# Fitting a minibinder to a RelE/ParE family toxin

The starting design is a mostly helical, 78-residue minibinder that lies across the strands and loops of a bacterial type II toxin-antitoxin system RelE/ParE family toxin.

Target: MHELIFTPQADADLREIENNPSQRNILKAVRKCLGLLETNLRHPSLETHEFRSLKGLNGEKVYEAYVQQKTPGAYRVFWYYGPERGMITIVAITPHP

Starting design: MRRKLLKVSKALQARFAFLSKVLKGQVRGPTNFKALREGLDEESIRAVLDAFEEQLEKEGDKEKLERFRRFKEKILSQ

Modelled complex:
């Protein structure tokens, strides 16, 4: 189990989804993905893998988790371990173009 | 809901904001990039350009990837 902390950009990304009525299903899927990151980080539906071109504040490896929604324009959650033990930082929540 | 927010420097905030725009497909070419780069340091530019290149590599369109690599080299040489 991990505590989630959000960068200002990740918070803004999530608020954009929250404020768009046409994205209610996407919002539900994102919340489920965040819940899995919080409670079961190894859940296979996350399809977690390293996103090598990005590092966290202190050089942490950044991972990409899939938002499972069965709809076009699949979303991704980018995250890294830290800044403290038992925490993960959510870096961005974006559609894959 | 009240999310716990990480405090980040202005430079890092600008980097993540630019990354988000790139990943959302909102930076469509050199003109869009030049308009945004005024607030970015060189490390942030490299990191975001590398991130976009990684995304293009996953898509598998070699011609698009090669065009972007030439653009990236041009941008980094400025």
């Amino acid at each position: 189990m991990h505590e989630l902390i959000f960068t200002p950009q990740a918070d803004a990304d999530l608020r954009e989804i929250e404020n768009n009525p046409s994205q209610r299903n996407i919002l539900k899927a994102v919340r489920k993905c965040l819940g899995l990151l919080e409670t079961n980080l190894r859940h296979p539906s996350l399809e977690t893998h390293e996103f090598r071109s990005l590092k966290g504040l202190n050089g942490e490896k950044v991972y990409e988790a899939y938002v499972q929604q069965k709809t076009p324009g699949a979303y991704r959650v980018f995250w890294y371990y830290g800044p403290e033990r038992g925490m993960i930082t959510i870096v961005a929540i974006t559609p894959h173009p | 809901m009240r999310r716990k927010l990480l405090k980040v420097s202005k430079a890092l905030q600008a980097r993540f904001a630019f990354l988000s725009k790139v990943l959302k497909g909102q930076v469509r070419g050199p003109t869009n990039f030049k308009a945004l780069r005024e607030g970015l340091d060189e490390e942030s530019i490299r990191a975001v350009l590398d991130a976009f290149e990684e995304q293009l590599e996953k898509e598998g369109d070699k011609e698009k990837l090669e065009r972007f690599r030439r653009f990236k080299e041009k941008i980094l040489s400025q």

The binder's opening loop forms backbone hydrogen bonds with target Phe6. Its first helix rests on the target's nonpolar Leu54, Leu57, Phe78 and Val91, while its third helix meets the target loop around Ser53.

All structures and changes in binding described here are computed, with none measured. Each step mutates the parent sequence, the best binder so far. Residues belong to the binder unless marked as the target's.

## The helices and the opening loop

Q: Val8 in the opening loop touches target Pro8, Phe16 in the first helix meets target Thr7 and Val91, and Ala51 in the third grazes target Phe51 and Ser53. What does Val8→Asp/Phe16→Met/Ala51→Arg do?

A: It brings a large predicted loss. No reliable bound arrangement emerges, so lost nonpolar packing is only a possible cause.

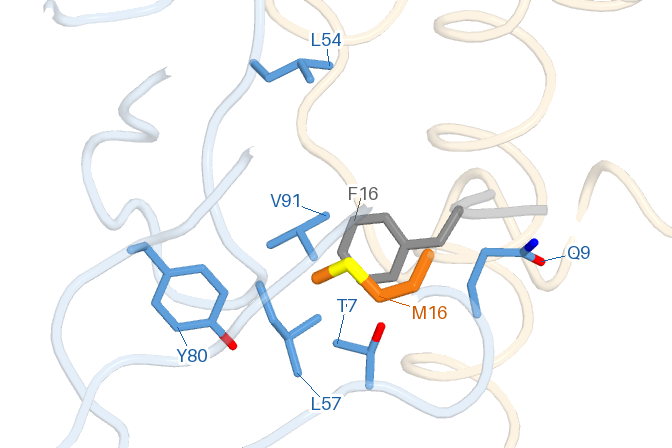
Phe16→Met near target Thr7 and Val91, with the old side chain gray, the new one orange and target residues blue. The close-ups each come from a single predicted structure, whose polar contacts are dashed; the description keeps to bonds found in a majority of the models.

Q: Leu12 in the first helix rests on target Leu57, and Ala51 hardly reaches the target. How does Leu12→Phe/Ala51→Glu fare?

A: It comes out far ahead in the prediction and becomes the parent sequence. Phe12 spans target Thr7, Gly56 and Leu57, while Glu51 hydrogen-bonds to target Ser53 and the backbone of target Arg52 and Ser53. A ring offers more packing surface and a carboxylate suits backbone NH groups, so either may help.

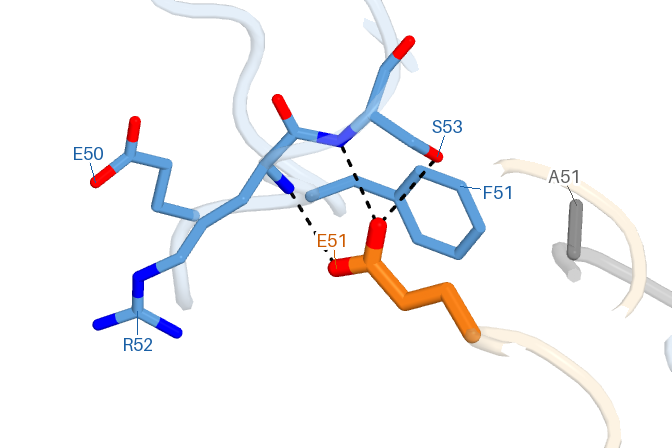
Ala51→Glu beside target Phe51, Arg52 and Ser53, with the old binder overlaid on the new pose.

Q: Lys7 in the opening loop only brushes target Leu57. What about Lys7→Phe?

A: Predicted binding is about the same, and Lys7 stays. The ring also makes little contact, which probably explains the tie.

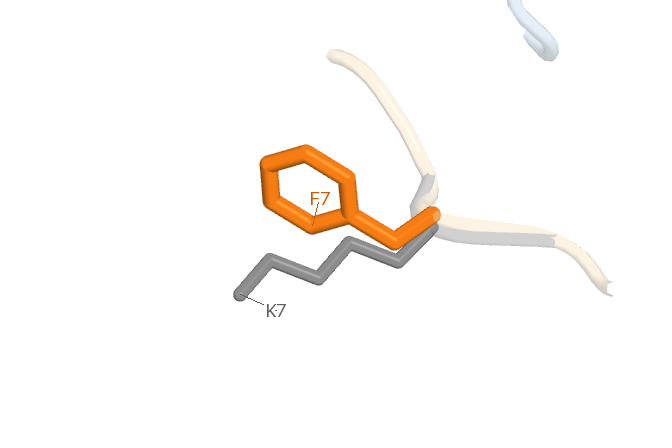
Lys7→Phe, with no target residue near enough to draw.

## Along the first helix

Q: Arg15 lies against target Leu54. What follows from Arg15→Phe?

A: This is a predicted gain, and it is carried forward. Phe15 only skims target Leu54, but Leu19 now packs there, so the benefit may be indirect.

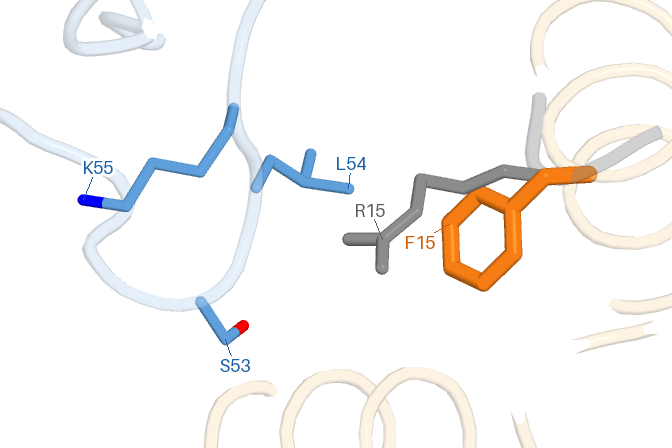
Arg15→Phe near target Ser53, Leu54 and Lys55.

Q: Phe12 covers target Gly56 and Leu57, while Ser44 in the third helix has no lasting contact. How does Phe12→Leu/Ser44→Phe compare?

A: It is a far poorer predicted binder. Its placement on the target is uncertain, so contacts cannot explain why.

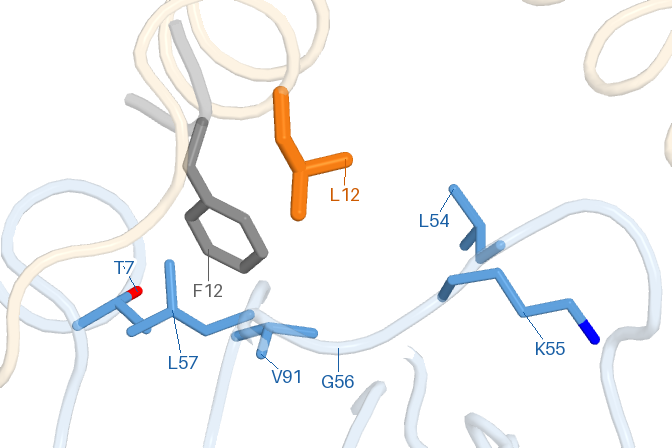
Phe12→Leu near target Gly56 and Leu57, with the variant overlaid on the earlier pose.

Q: What if Phe12→Leu is made alone, at that same patch?

A: Predicted binding weakens sharply. Leu12 keeps target Leu57 but misses target Gly56, and Gln13 loses its hydrogen bonds to target Gln9. In this parent sequence, the ring seems to help seat the helix.

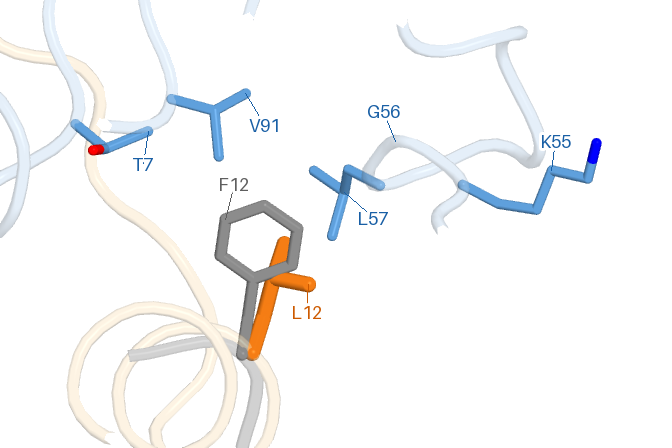
Phe12→Leu beside target Thr7, Gly56 and Leu57.

Q: And Phe12→Glu, which swaps the ring on target Gly56 and Leu57 for an acid?

A: The predicted loss is large, so Phe12 stays. Glu12 touches only target Leu57, where a charge is probably unwelcome.

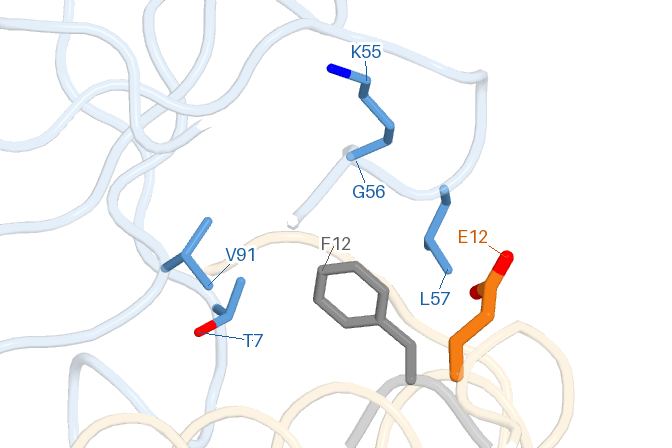
Phe12→Glu beside target Gly56 and Leu57.

Q: Farther along the helix, Gln26 has no consistent partner. What does Gln26→Phe do?

A: The prediction hardly moves, and the mutation is set aside. Phe26 reaches Pro97 at the target's end, a contact that apparently adds little alone.

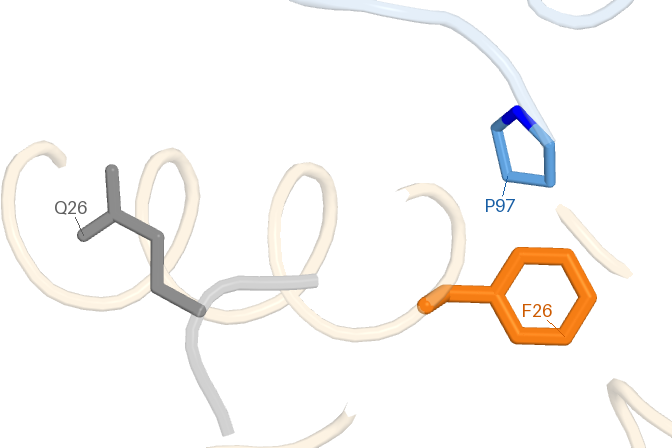
Gln26→Phe near target Pro97, with the old binder overlaid on the new pose.

Q: Phe12 sits on target Gly56 and Leu57, Leu19 on target Leu54, and Ser44 is unengaged. What comes of Phe12→Leu/Leu19→Ile/Ser44→Phe?

A: It falls far behind in the prediction, with no dependable pose. Phe12→Leu, costly by itself, could account for that.

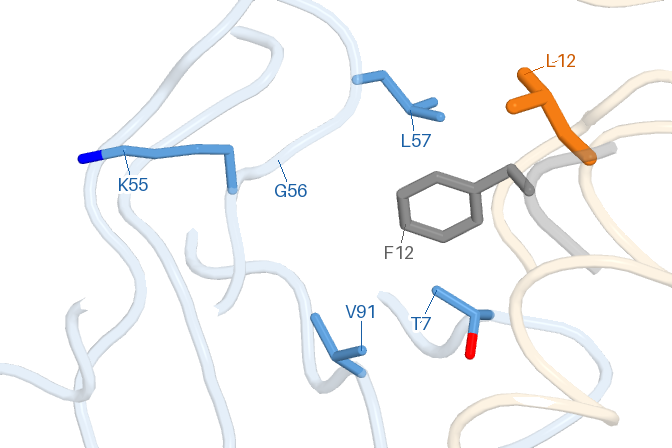
Phe12→Leu near target Lys55, Gly56 and Leu57.

Q: Leu19 touches target Leu54, whereas Gln26 and Ser44 lack regular partners. How does Leu19→Ile/Gln26→Phe/Ser44→Phe fare?

A: It is expected to enhance affinity and becomes the parent sequence. Ile19 meets target Leu54 and Phe78, Phe26 meets target Pro97, and Phe44 meets target Leu54. Broader nonpolar coverage is a plausible reason, though no single mutation can be credited.

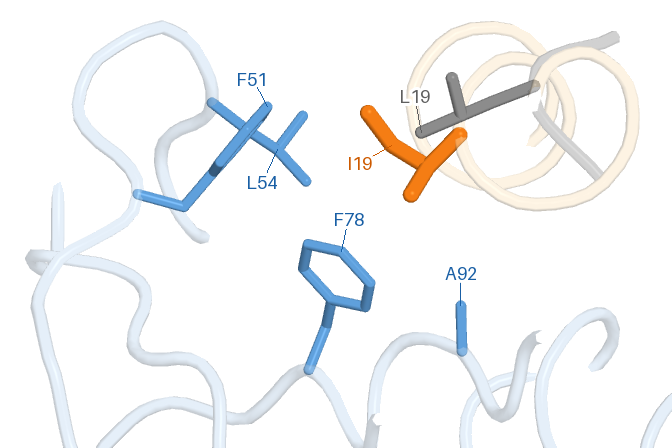
Leu19→Ile among target Phe51, Leu54, Phe78 and Ala92.

## Across the target's loops and strands

Q: Phe15 grazes target Leu54, Ala47 in the third helix grazes target Ser53, and Lys64 in the fourth hydrogen-bonds to target Pro97. What does Phe15→Val/Ala47→Gly/Lys64→Arg do?

A: It is predicted to weaken binding. Gly47 gains a backbone hydrogen bond to target Ser53 and Arg64 adds one to target His96, but Leu6 loses packing. Valine and glycine may also destabilize their helices.

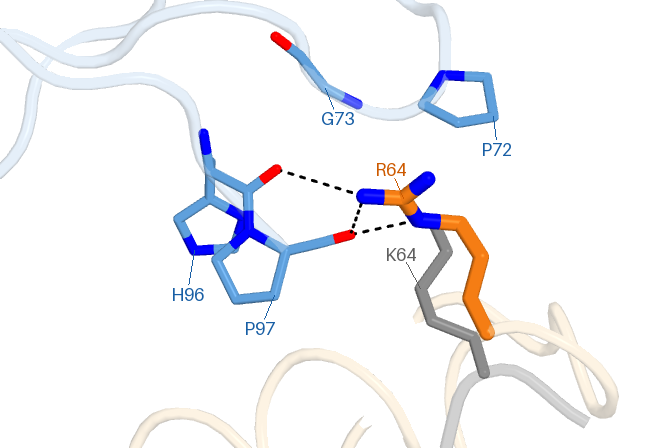
Lys64→Arg beside target His96 and Pro97.

Q: Lys4 forms a salt bridge with target Glu3, Leu6 touches target Ile5, Thr7, Leu57 and Pro83, and Ile19 touches target Leu54 and Phe78. What about Lys4→Arg/Leu6→Tyr/Ile19→His?

A: The result is a large predicted loss. Arg4 keeps the bridge, Tyr6 trades target Thr7 and Leu57 for Thr89, and His19 sits among target Phe51, Leu54 and Phe78. Polar groups in nonpolar sites may be responsible.

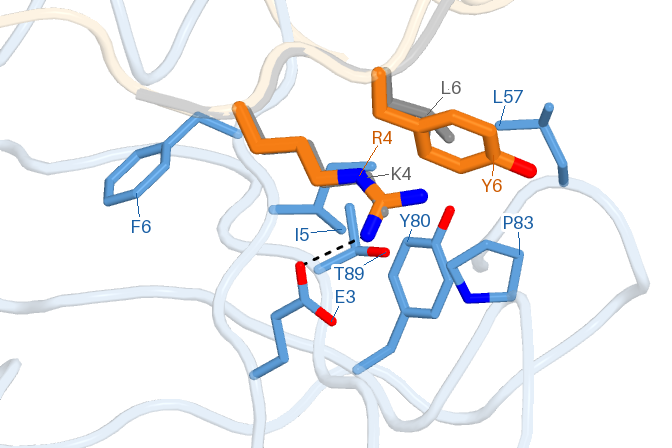
Lys4→Arg/Leu6→Tyr near target Glu3, Ile5, Phe6 and Pro83.

Q: Phe12 now touches only target Leu57. How does Phe12→Gln compare?

A: It comes out level in the prediction, and Phe12 is retained. Gln12 keeps that contact. The ring may matter less in this parent sequence, or uncharged glutamine may fit better than leucine and glutamate.

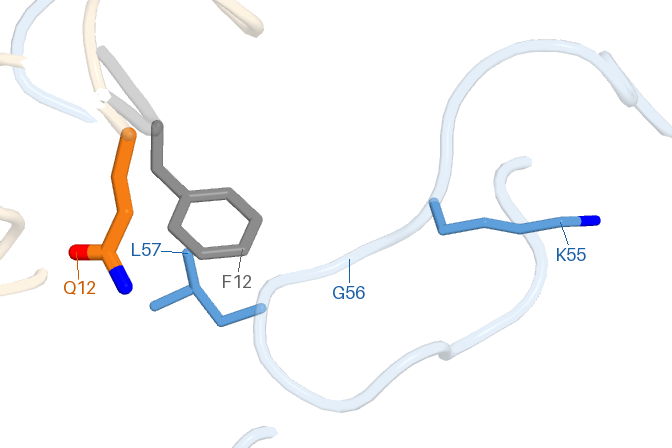
Phe12→Gln beside target Lys55, Gly56 and Leu57.

Q: Arg3 in the opening loop packs against target Phe6 and Leu14 and forms salt bridges with target Asp11 and Glu18. Gln55 in the third helix hydrogen-bonds to target Glu64. What follows from Arg3→Trp/Gln55→His?

A: The pair is expected to reduce affinity greatly. Trp3 keeps the packing without the bridges, and His55 leaves target Glu64 for Phe51. Either polar loss could matter.

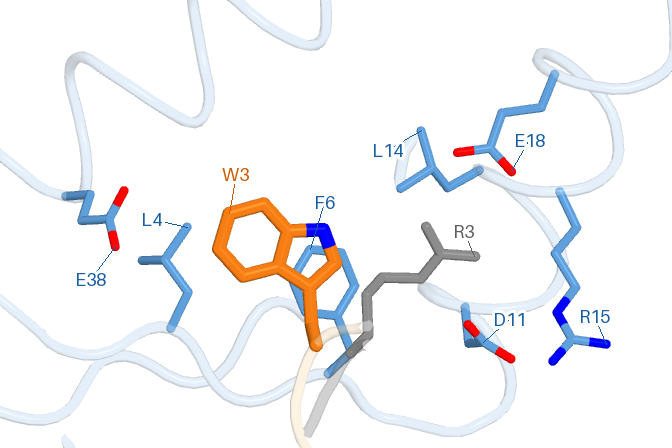
Arg3→Trp among target Phe6, Asp11, Leu14 and Glu18.

## The faces of the first and third helices

Q: Phe52 lies against target Phe51 and Phe78. What does Phe52→Leu do?

A: Predicted affinity is essentially unchanged, and the parent sequence stands. Leu52 holds only target Phe51, suggesting that the reach to target Phe78 is dispensable here.

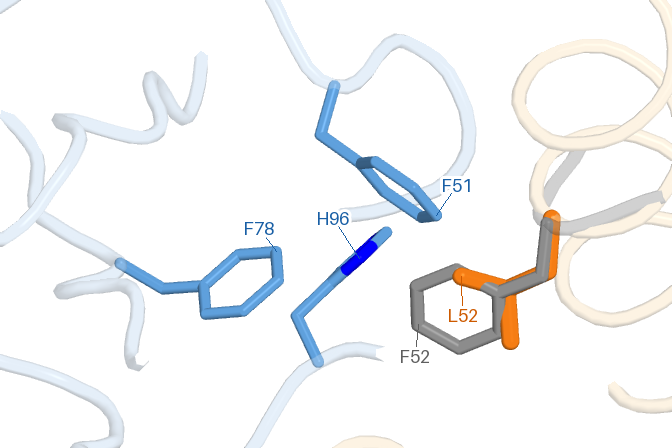
Phe52→Leu near target Phe51 and Phe78.

Q: Lys24 forms salt bridges with target Asp13 and Glu16, and Gln55 bonds to target Glu64. How does Lys24→Glu/Gln55→Tyr fare?

A: It is a much poorer predicted binder. Glu24 faces the like charge of target Glu16, which also loses its bridge to binder Arg28. Tyr55 hydrogen-bonds to target Arg76 and touches target His96. Charge reversal is the likelier cause, though it is not tested alone.

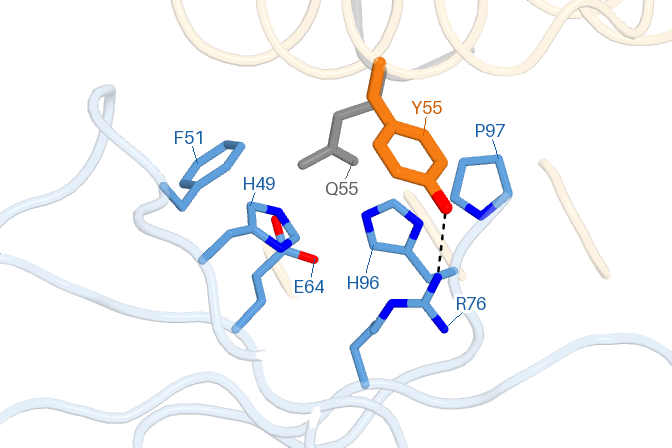
Gln55→Tyr among target Glu64, Arg76 and His96.

Q: What if the ring against target Phe51 and Phe78 becomes a flexible chain, through Phe52→Met?

A: The prediction is a tie, so Phe52 stays. Like leucine, methionine keeps target Phe51, and that nonpolar contact seems sufficient.

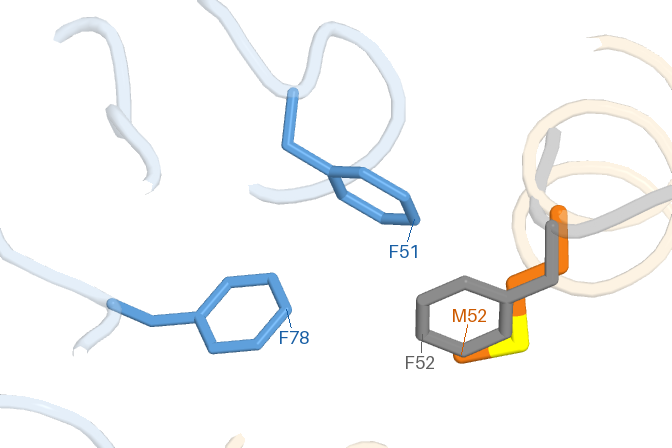
Phe52→Met beside target Phe51 and Phe78.

Q: Phe12 touches target Leu57, Phe15 brushes target Leu54, and Arg28 pairs with target Glu16 and hydrogen-bonds to target Tyr75. What comes of Phe12→Gln/Phe15→Lys/Arg28→Gln?

A: There is no clear predicted change, and the mutations are dropped. Gln12 and Lys15 make much the same contacts as the rings, while Gln28 gives up the polar bonds. The replaced side chains appear nonessential here, though effects could cancel.

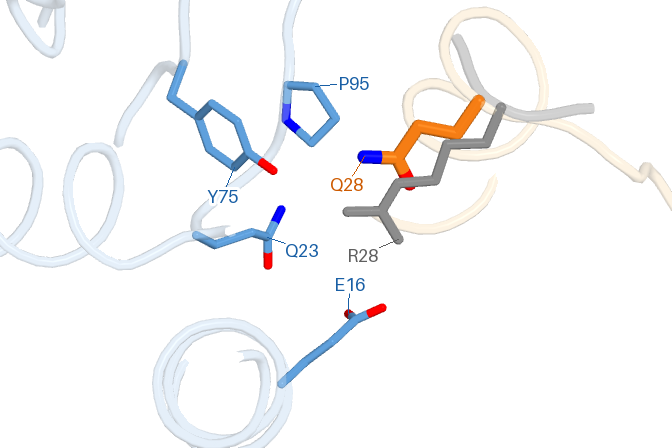
Arg28→Gln near target Glu16, Tyr75 and Pro95.

Q: Phe16 nestles among target Thr7, Leu54, Leu57 and Val91. How does Phe16→Trp compare?

A: It comes out behind in the prediction. Trp16 reaches target Val62, Phe78 and Ala92 but leaves target Thr7 and Leu57, while binder Leu6 and Ile19 lose contacts. The larger ring probably disturbs the surrounding fit.

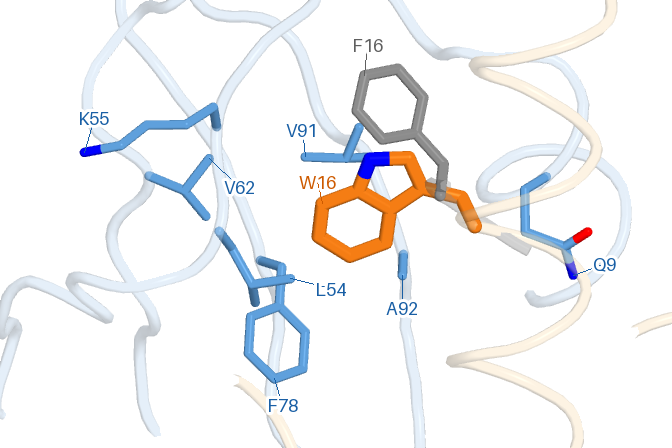
Phe16→Trp among target Leu54, Val62, Phe78 and Val91.

## The whole interface

The best design carries Leu12→Phe/Arg15→Phe/Leu19→Ile/Gln26→Phe/Ser44→Phe/Ala51→Glu. It is a far better predicted binder than the start, with a confidently modelled interface.

Final design: MRRKLLKVSKAFQAFFAFISKVLKGFVRGPTNFKALREGLDEEFIRAVLDEFEEQLEKEGDKEKLERFRRFKEKILSQ

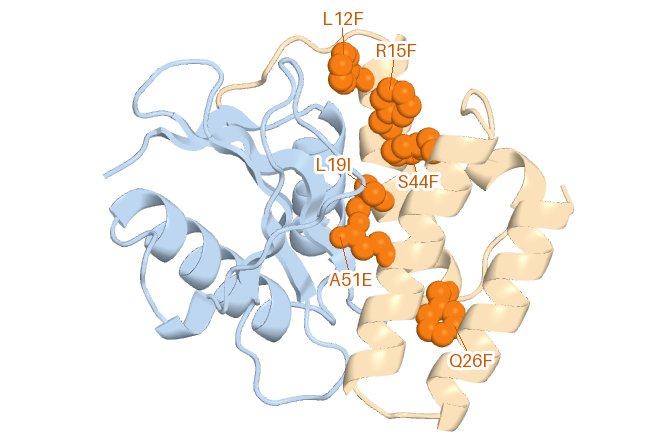
The final complex, with the target pale blue, the binder pale orange and side chains that differ from the start as orange spheres.

The predictions favor nonpolar cover over target Leu54, Leu57, Phe78 and Val91, supplied by binder Leu6, Phe12, Phe16, Ile19 and Phe44. Position 16 prefers phenylalanine to tryptophan. Position 12 prefers it to leucine or glutamate, although glutamine is tolerated in the final design. Phe15 is favored over arginine despite little direct contact, and position 52 accepts phenylalanine, leucine or methionine.

Around that patch, the favored designs pair their opening loop with the backbone of target Phe6, place Arg3 and Lys24 against target acids, and offer Glu51 to the backbone of target Arg52 and Ser53 and Gln55 to target Glu64. The evidence for these polar side chains comes from combined mutations. With that caution, the predictions argue against removing the positive charges at positions 3 and 24 or putting polar rings at 6 and 19, and they show no benefit from a lone phenylalanine added at peripheral position 7 or 26.